Maturing a Two-Helix Binder against a DUF4019 Domain Protein

The surface covered here has two parts. One is a helical face where oily side chains run between lysines, giving a greasy strip with positively charged edges. The other is a neighboring patch of strands and loops, where aromatic and oily residues surround a lone aspartate, with more aromatic residues near the end of the chain. The target is a DUF4019 domain-containing protein from an unclassified Pseudoalteromonas. The binder is a 75-residue miniprotein: two helices joined by a loop. Structures and binding outcomes alike were computed, not measured, and any of them could be mistaken.

Target sequence: MKNTIPLLALSSLLLTACSPFNGSPEQVIDTFNSAAKAGDVKTAFSVVYDPKGRKTRKVANWSESKLQNAGKMLQKIHEQKTGNMTLNEKTCYLDAETIEAEGLPKEWGGACMYEYTLNDGSVKTIDFVYENDKWAMSFPF

Starting binder sequence: MKKKKESEEEKEKKIEEILDKIVEILMELLKKKSKKNNGSPPKKSRFLRDDDEAIRIFIAAFDIFEPEVEEIMSQ

Predicted structure:
């Protein structure tokens, strides 16, 4: 009996590592910043909270030329604001009782506020909400 | 070949200048919106303070930038 199980297990781990990147606030902001650095507008907007999908559908219909130029704008703003962020503090509400007590929507399985110091020394709070089995973030600019 | 290279460098410089100006205007508009909302808590949840307007402003800036870039590149 040949022992191929270790190789298959490694392949399975690699596939698992490619699982949804919006499973935590940290994964969501990392996805946004990596996409912004690369000028990948579609990916960056895919993790921004858009419950009605109006902005995501608009971006999805952009031409390749428009996406590339929008990517240049995104890169420039990212370099100025979010390219080197320092997390100062985080506050999360992660259970239904706390969500209700804070007056938040019942469909939110979680809500977090992460305070950052940005590249220019300014302080910004980025919000995260868990809805429909994924985390999404507030627009960080 | 050198003339084409220099023309492309001039076009890229003009595009970068336009980009810088649009980014500056965009950041000012986003800053004004944030101050307006910061004056009082919104009626909605304190989370995600109506980001729709900020996202709309950001997308609109792309719609302004794109035609300017195309005009320069077509010269």

In the starting model, binder helix 1 lay along the helical face, with Leu19, Ile22, Val23, Leu26 and Met27 near the target's Met73 and Ile77, and Glu16 and Asp20 paired with the target's Lys76. The binder's loop placed Phe47 and Leu48 on the strand patch. Its helix 2 ran back across the target, from Asp51 near Phe139 to Val69 beside Asn69. Each candidate below changed the best design so far, which at first was this starting binder.

1. The first candidate carried Ser34Glu/Phe58Ile, one replacement near the end of helix 1 and one in the middle of helix 2. Its interface with the target was predicted to be better than that of the best design so far, so both replacements were carried forward. Ser34 had no steady contact, whereas Glu34 formed a salt bridge with the target's Lys124. Phe58 had touched the target's Phe45, Leu74, Ile77, Phe139 and Phe141; Ile58 kept only Phe139, while the binder's Phe62 gained Phe45. The new pairing of opposite charges may have helped, but the two effects were not separated.

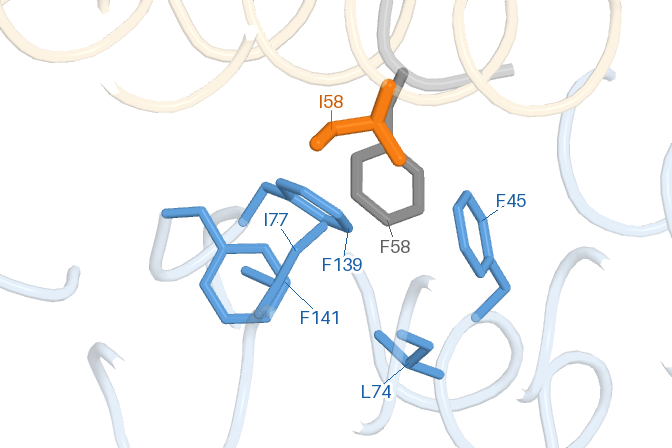
Close-up of Phe58Ile with the target's Phe45, Leu74, Ile77, Phe139 and Phe141; the old side chain is gray, the new one orange and the target's residues blue. Each close-up shows one of several predicted models, with close polar atoms joined by dashes; the discussion ignores those that don't recur across predictions.

2. The next candidate carried Ala54Pro/Asp63Asn/Phe65Asn, all in helix 2. With these replacements in the binder, the complex was expected to be far less stable, and the best design so far stood. Asp63 had held a salt bridge with the target's Lys66, and Phe65 had rested on Asn69 and Met73; Ala54 had no steady contact. The model found no trustworthy placement for the new version, so its contacts cannot be read. Small, polar Asn65 was probably a poor stand-in for a large oily ring, though the three changes came together.

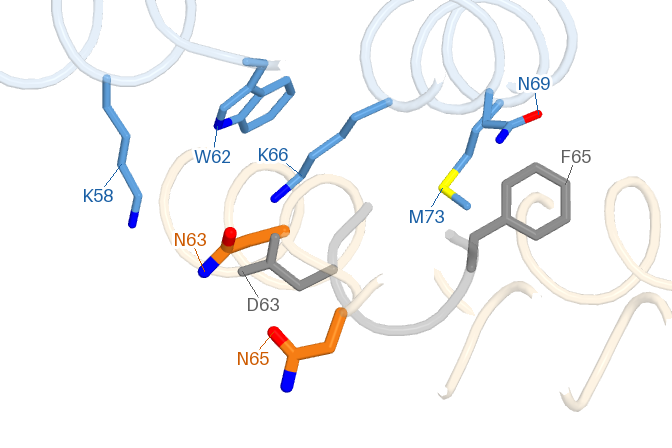
Close-up of Asp63Asn and Phe65Asn, laid onto the earlier design's pose, with the target's Lys58, Trp62, Lys66, Asn69 and Met73.

3. Introducing Leu26Glu/Lys33Glu/Phe47Leu gave a predicted steep decline in binding, and the candidate was set aside. Leu26, in helix 1, had pressed against the target's Ile77, and Lys33, farther along, touched nothing steadily. Phe47, in the loop, had filled a pocket lined by the target's Tyr93, Leu104, Trp108, Ala111, Cys112, Met113 and Asp127. No dependable pose emerged for the changed binder. One likely problem was the negative charge that Glu26 brought to an oily contact, but the loop change may have mattered as much.

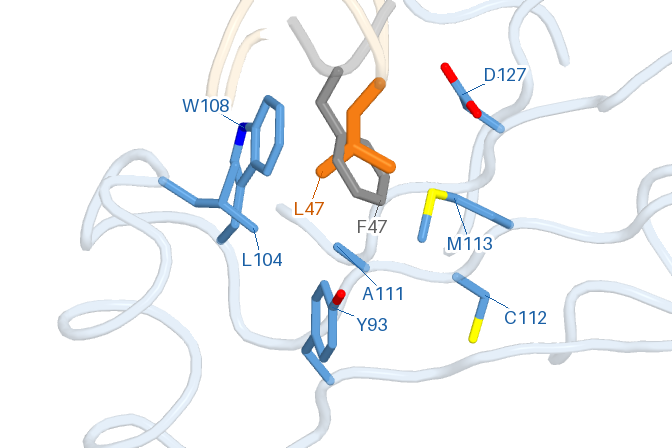
Close-up of Phe47Leu with the target's Tyr93, Leu104, Trp108, Ala111, Cys112, Met113 and Asp127.

4. Then came Phe47Tyr/Leu48Lys/Asp52Gln, covering two loop positions and the start of helix 2. The interface was likely much worse than that of the best design so far, which was kept. Leu48 had sat among the target's Tyr49, Trp108, Val129 and Ser138, while its backbone hydrogen-bonded to Asp127. Asp52 had formed a salt bridge with the target's Lys55. The modelling could not settle where the altered binder sat. A charged lysine was probably unwelcome in Leu48's mostly oily surroundings, although no single replacement can be blamed.

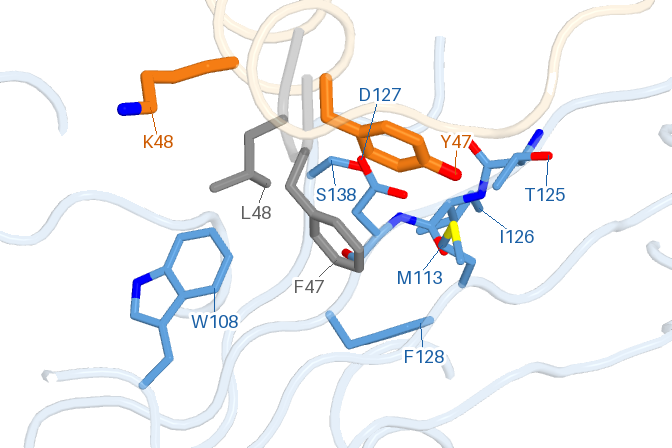
Close-up of Phe47Tyr and Leu48Lys, laid onto the earlier design's pose, with the target's Trp108, Met113, Thr125, Ile126, Asp127, Phe128 and Ser138.

5. The next candidate made one replacement, Ala61Trp, in helix 2. Once the binder acquired it, the complex was predicted to be far less stable, and Ala61 was retained. That small side chain had rested against the target's Met73. With tryptophan there, no reliable pose was found. Because nothing else changed, the predicted loss belongs to this position, and the likeliest reason is size: the largest natural side chain had replaced one of the smallest at a close contact.

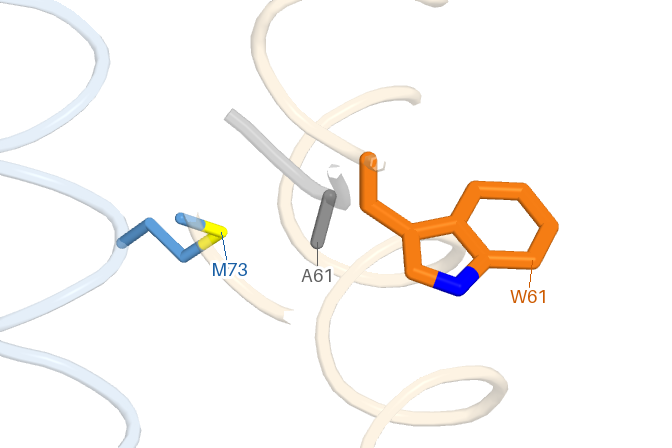
Close-up of Ala61Trp with the target's Met73.

6. Introducing Phe47Tyr/Ile58Tyr/Phe65Met, one replacement in the loop and two in helix 2, led to a large predicted drop in binding, so none was kept. Tyr47 held the target's Trp108, Ala111, Met113 and Asp127 but let go of Tyr93, Leu104 and Cys112. Tyr58 gained Phe45, Met73 and Ile77, plus a hydrogen bond from its side chain to the backbone of Ala70. Met65 lost the steady contacts that Phe65 had made with Asn69 and Met73. That loss of aromatic surface may have contributed, but the gains at position 58 leave the size of the fall only partly explained.

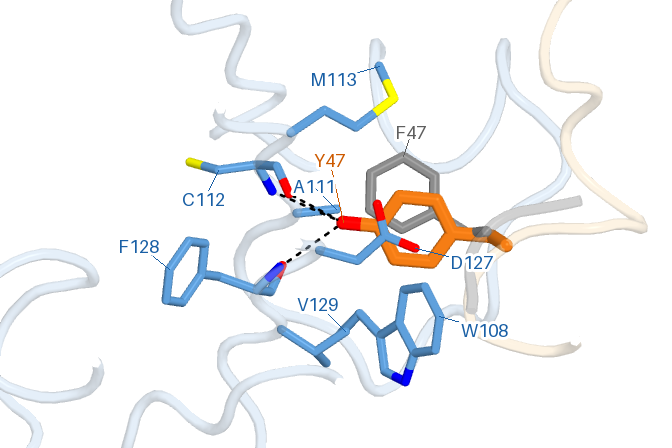
Close-up of Phe47Tyr with the target's Trp108, Ala111, Cys112, Met113, Asp127, Phe128 and Val129.

7. A further candidate combined Leu19Trp/Met27Lys in helix 1 with Ala61Leu in helix 2. Its interface was likely far worse than that of the best design so far, which remained in place. Leu19 had lain across the target's Lys72, Met73 and Lys76, and Met27 had touched Ile77 and Lys81. The new version gave no pose worth trusting. Lys27 would have put a positive charge near the target's Lys81, a plausible source of repulsion, but the trio does not show how much each change cost.

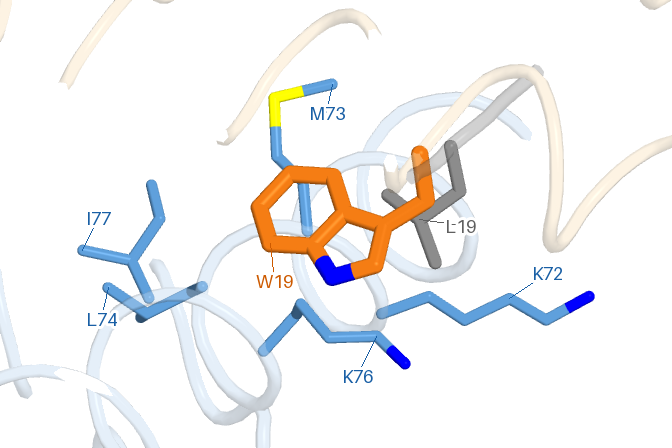
Close-up of Leu19Trp, laid onto the earlier design's pose, with the target's Lys72, Met73, Leu74, Lys76 and Ile77.

8. Ile58Trp was tried alone, in the middle of helix 2. With it in place, the complex was predicted to be less stable, and Ile58 stayed. The contacts seemed to point the other way: Ile58 met only the target's Phe139, whereas Trp58 also reached Met73, Ile77 and Phe141. The contact list therefore does not explain the result. The bulk of the tryptophan may have cost more in crowding than its extra contacts returned.

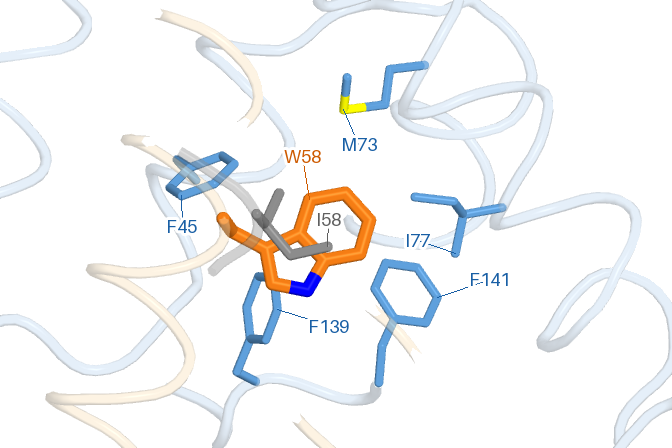
Close-up of Ile58Trp with the target's Phe45, Met73, Ile77, Phe139 and Phe141.

9. Introducing Glu16Met/Leu48Val/Glu66Val, spread over helix 1, the loop and helix 2, produced a severe predicted decline in binding, and the candidate was dropped. Glu16 had paired with the target's Lys76. Leu48 had held its place on the strand patch, and Glu66 had hydrogen-bonded to the target's Ser65 and Asn69 while lying against Lys66. The new pose was too uncertain to interpret. A valine side chain can neither form hydrogen bonds nor attract a lysine's charge, which may explain part of the loss at position 66.

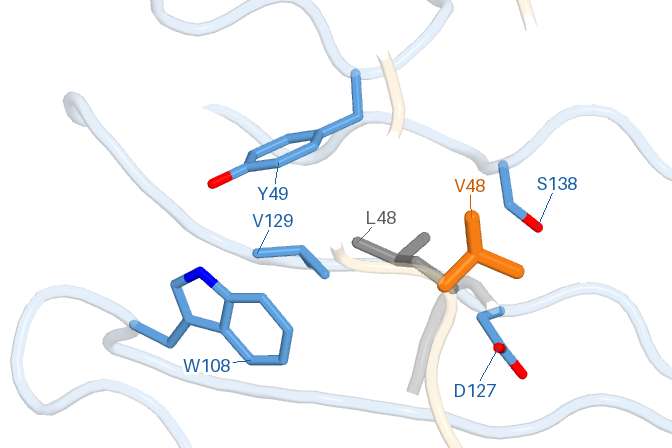
Close-up of Leu48Val with the target's Tyr49, Trp108, Asp127, Val129 and Ser138.

10. Met27Leu, a single replacement in helix 1, came next. The interface was likely better than that of the best design so far, and Leu27 was carried forward. Met27 had touched the target's Ile77 and Lys81; Leu27 touched Gln80 and Lys81 instead. Both side chains are oily and similar in size, so the character of the site was preserved. The contacts do not show why leucine was favored, but with no other change, the predicted gain can be assigned to this position.

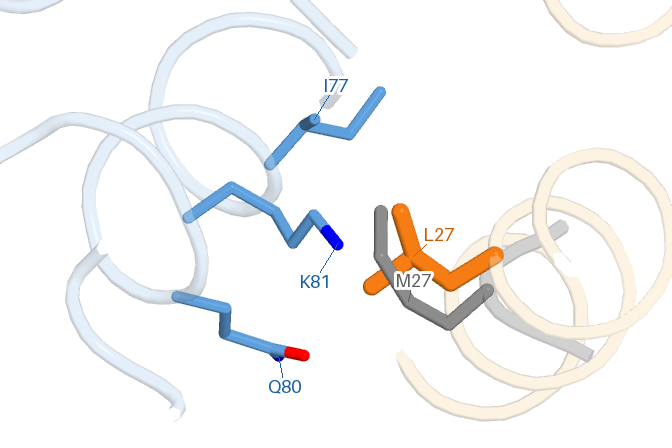
Close-up of Met27Leu with the target's Ile77, Gln80 and Lys81.

11. The next candidate joined Ile22Ala in helix 1, Arg46Val in the loop and Val69Ala near the end of helix 2. With all three, the complex was expected to be much less stable, and the best design so far was unchanged. Ala22 still met the target's Met73, but Val46 lost Arg46's contact with Met113, and Ala69 only grazed Asn69. Elsewhere, the binder's Leu26 lost Ile77, and Phe47 lost Tyr93 and Cys112. Trimming two oily side chains to alanine probably left less surface to bury, though the shares cannot be divided.

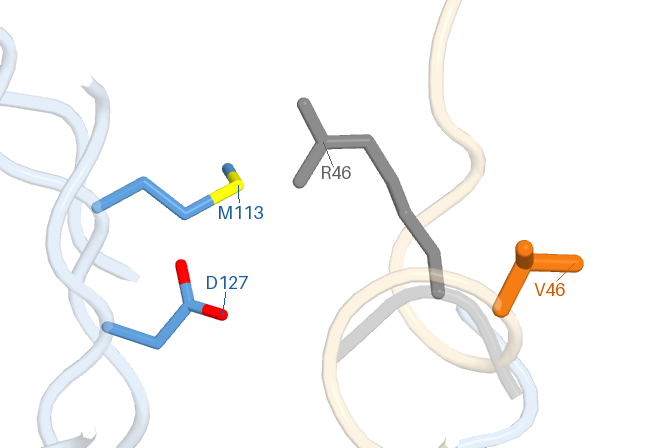
Close-up of Arg46Val with the target's Met113 and Asp127.

12. Introducing Leu30Val/Lys43Met/Val69Phe, at the end of helix 1, in the loop and late in helix 2, brought a large predicted loss of binding, and all three were rejected. Val30 made only faint contact with the target's Phe141, where Leu30 had sat firmly. Met43 lost Lys43's light touch on Glu102 and Leu104, while Phe69 still met Asn69. Leu19 and Ile22 also lost Met73, and Leu26 lost Ile77. Valine's shorter side chain may account for the weaker hold on Phe141, but not necessarily for the whole decline.

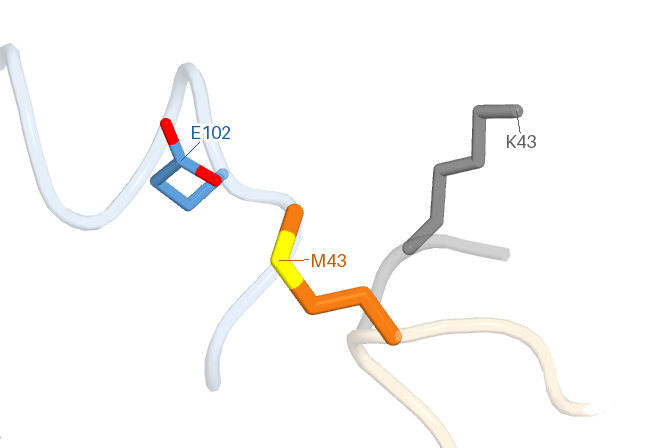
Close-up of Lys43Met, with the old binder laid onto the new pose, and the target's Glu102.

13. Leu19Trp returned, this time paired with Ala61Met, so that both helices were changed where they faced the target's Met73. The interface was likely far worse than that of the best design so far, which was kept. Leu19 had covered Lys72, Met73 and Lys76, and Ala61 had lightly touched Met73. Once again the model offered no confident placement. Both new side chains were larger than the old ones, so crowding is a reasonable suspicion, but the pair cannot show which was the more harmful.

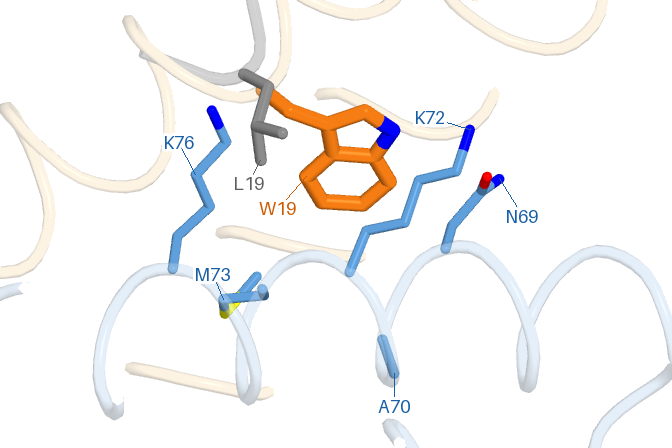
Close-up of Leu19Trp with the target's Asn69, Ala70, Lys72, Met73 and Lys76.

14. Leu30Asn changed one position near the end of helix 1. Once it was made, the complex was predicted to be far less stable, and Leu30 was retained. Asn30 still touched the target's Phe141, but the binder shifted in its seat. Leu19 lost Met73, Leu26 lost Ile77 and Leu27 lost Gln80, although Lys44 gained a salt bridge with the target's Glu102. Polar asparagine was probably a poorer partner than leucine for an aromatic ring, and here the predicted loss can be traced to one replacement.

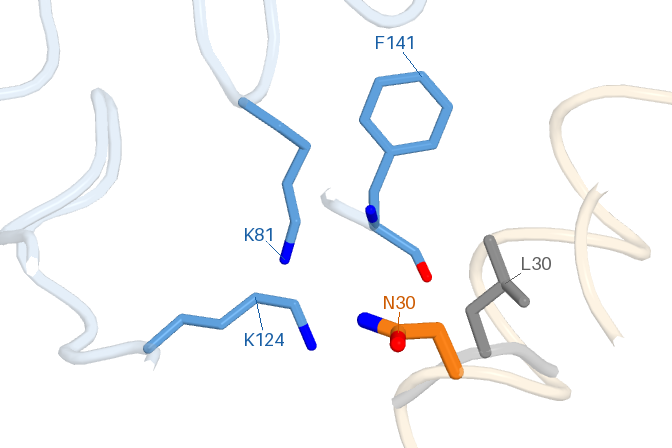
Close-up of Leu30Asn with the target's Lys81, Lys124 and Phe141.

15. Introducing Glu34Asp/Lys44Val/Phe47His, one replacement late in helix 1 and two in the loop, caused a steep predicted decline in binding, so the earlier residues stayed. Asp34 preserved the salt bridge with the target's Lys124. Val44 moved from Gly103 to Trp108, Met113 and Asp127. His47 kept only Asp127, now with a hydrogen bond, and Leu48 lost its own backbone hydrogen bond to that aspartate as the pose shifted. Histidine is more polar than phenylalanine, which may be why it gave up the oily pocket, though Val44 had also moved in beside it.

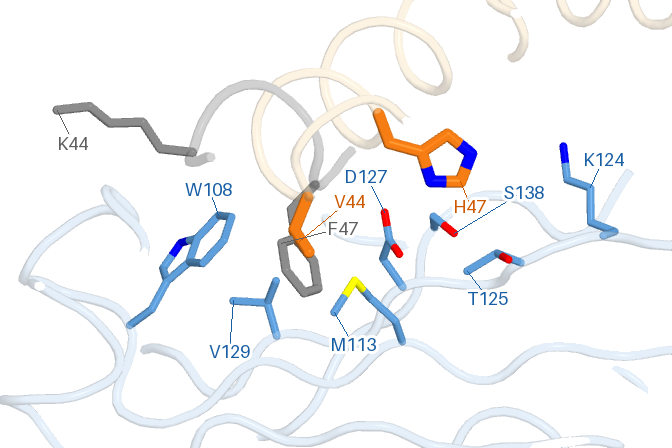
Close-up of Phe47His and Lys44Val, with the old binder laid onto the new pose, and the target's Trp108, Met113, Lys124, Thr125, Asp127, Val129 and Ser138.

16. This candidate combined Glu16Lys in helix 1, Phe47Met in the loop and Asp51Asn at the start of helix 2. The interface was likely better than that of the best design so far, and all three replacements were carried forward. Lys16 gave up a salt bridge and sat near the target's Lys76, a like charge that should not help by itself. Met47 kept Trp108, Ala111, Met113 and Asp127 but lost Tyr93, Leu104 and Cys112. The side chain of Asn51 hydrogen-bonded to the backbone of both Tyr49 and Phe139, where Asp51 had reached only Phe139. That extra bond may have helped, but the gain belongs to the group.

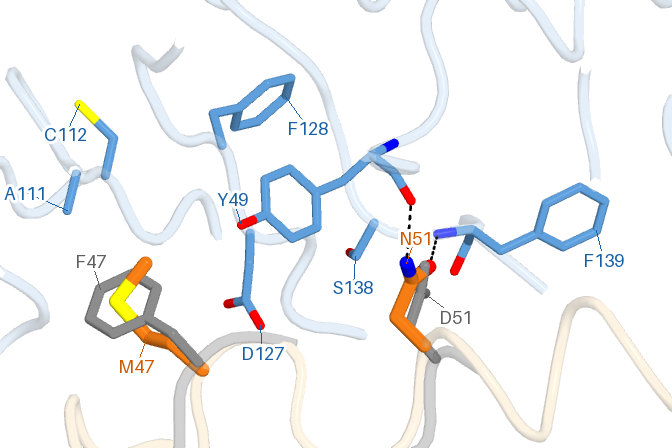
Close-up of Phe47Met and Asp51Asn with the target's Tyr49, Ala111, Cys112, Asp127, Phe128, Ser138 and Phe139.

17. The next candidate was Lys16Glu/Met47Ile, which restored the original residue in helix 1 and tried a new one in the loop. With both in place, the complex was predicted to be far less stable, and neither was kept. Glu16 regained its salt bridge with the target's Lys76, yet this did not rescue the design. Ile47 kept Trp108 and Asp127, gained Tyr49 and Ser138, and lost Ala111 and Met113 as the pose shifted. Isoleucine's branched shape may have suited the pocket less well than methionine's slender chain, but the pairing leaves that open.

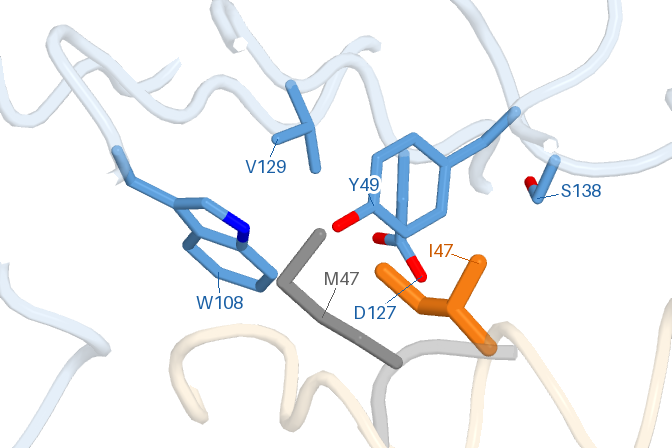
Close-up of Met47Ile, with the old binder laid onto the new pose, and the target's Tyr49, Trp108, Asp127, Val129 and Ser138.

The best design overall was therefore the one reached with Glu16Lys/Phe47Met/Asp51Asn, which also carried Ser34Glu, Phe58Ile and Met27Leu. It was predicted to bind far better than the starting binder, with a confidently modelled interface. One early feature did not last: the final model showed no steady contact between Glu34 and the target's Lys124.

Final binder sequence: MKKKKESEEEKEKKIKEILDKIVEILLELLKKKEKKNNGSPPKKSRMLRDNDEAIRIIIAAFDIFEPEVEEIMSQ

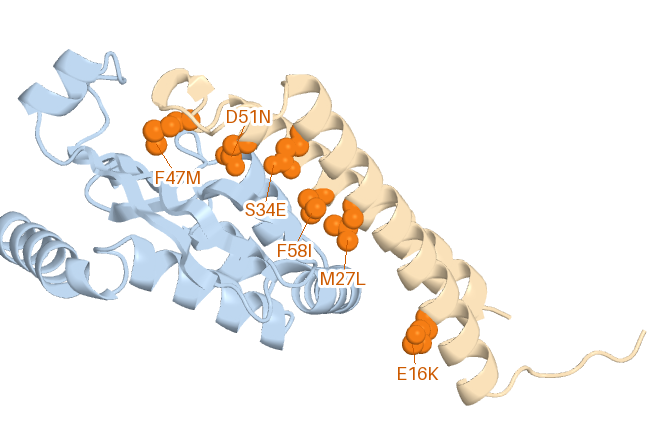
The whole final complex, with the target in pale blue, the binder in pale orange and the side chains that differ from the start shown as orange spheres.

What this target wants from a binder, as far as the predictions go, is a closely fitted oily core with charged or polar groups around it. In helix 1, they favor medium-sized oily side chains facing the target's Met73, Ile77 and Phe141. Leucine was preferred to methionine at position 27 and to asparagine at position 30, both in single changes. Tryptophan at position 19 appeared only alongside a larger residue at position 61, so its own effect is unknown.

In helix 2, position 61 should stay small. Tryptophan failed there alone in the predictions, and leucine and methionine fell in combinations. Position 58 favored isoleucine over tryptophan in a direct comparison, despite fewer contacts, so adding contacts is not a safe goal in itself. Phe65 and Val69 appear worth keeping, although their replacements were tested only in groups.

In the loop, position 47 needs an oily side chain that fits the pocket around the target's Trp108, Ala111 and Met113. Phenylalanine served early and methionine was part of the final gain, while candidates with leucine, tyrosine, histidine or isoleucine there all declined in company with other changes. Leu48 likewise looks best left alone, since lysine and valine came only with losing groups.

Around this core, the target's lysines favor acidic partners: Asp20 near Lys76, Asp52 near Lys55, and Asp63 and Glu66 near Lys66. Position 16 is a caution, because lysine there belonged to an improved group despite facing a like charge. Asn51, which hydrogen-bonds to the target's backbone, is promising but was never tested alone. Above all, the predictions advise against placing polar or charged side chains in the oily core, or bulky ones where the helices sit close to the target.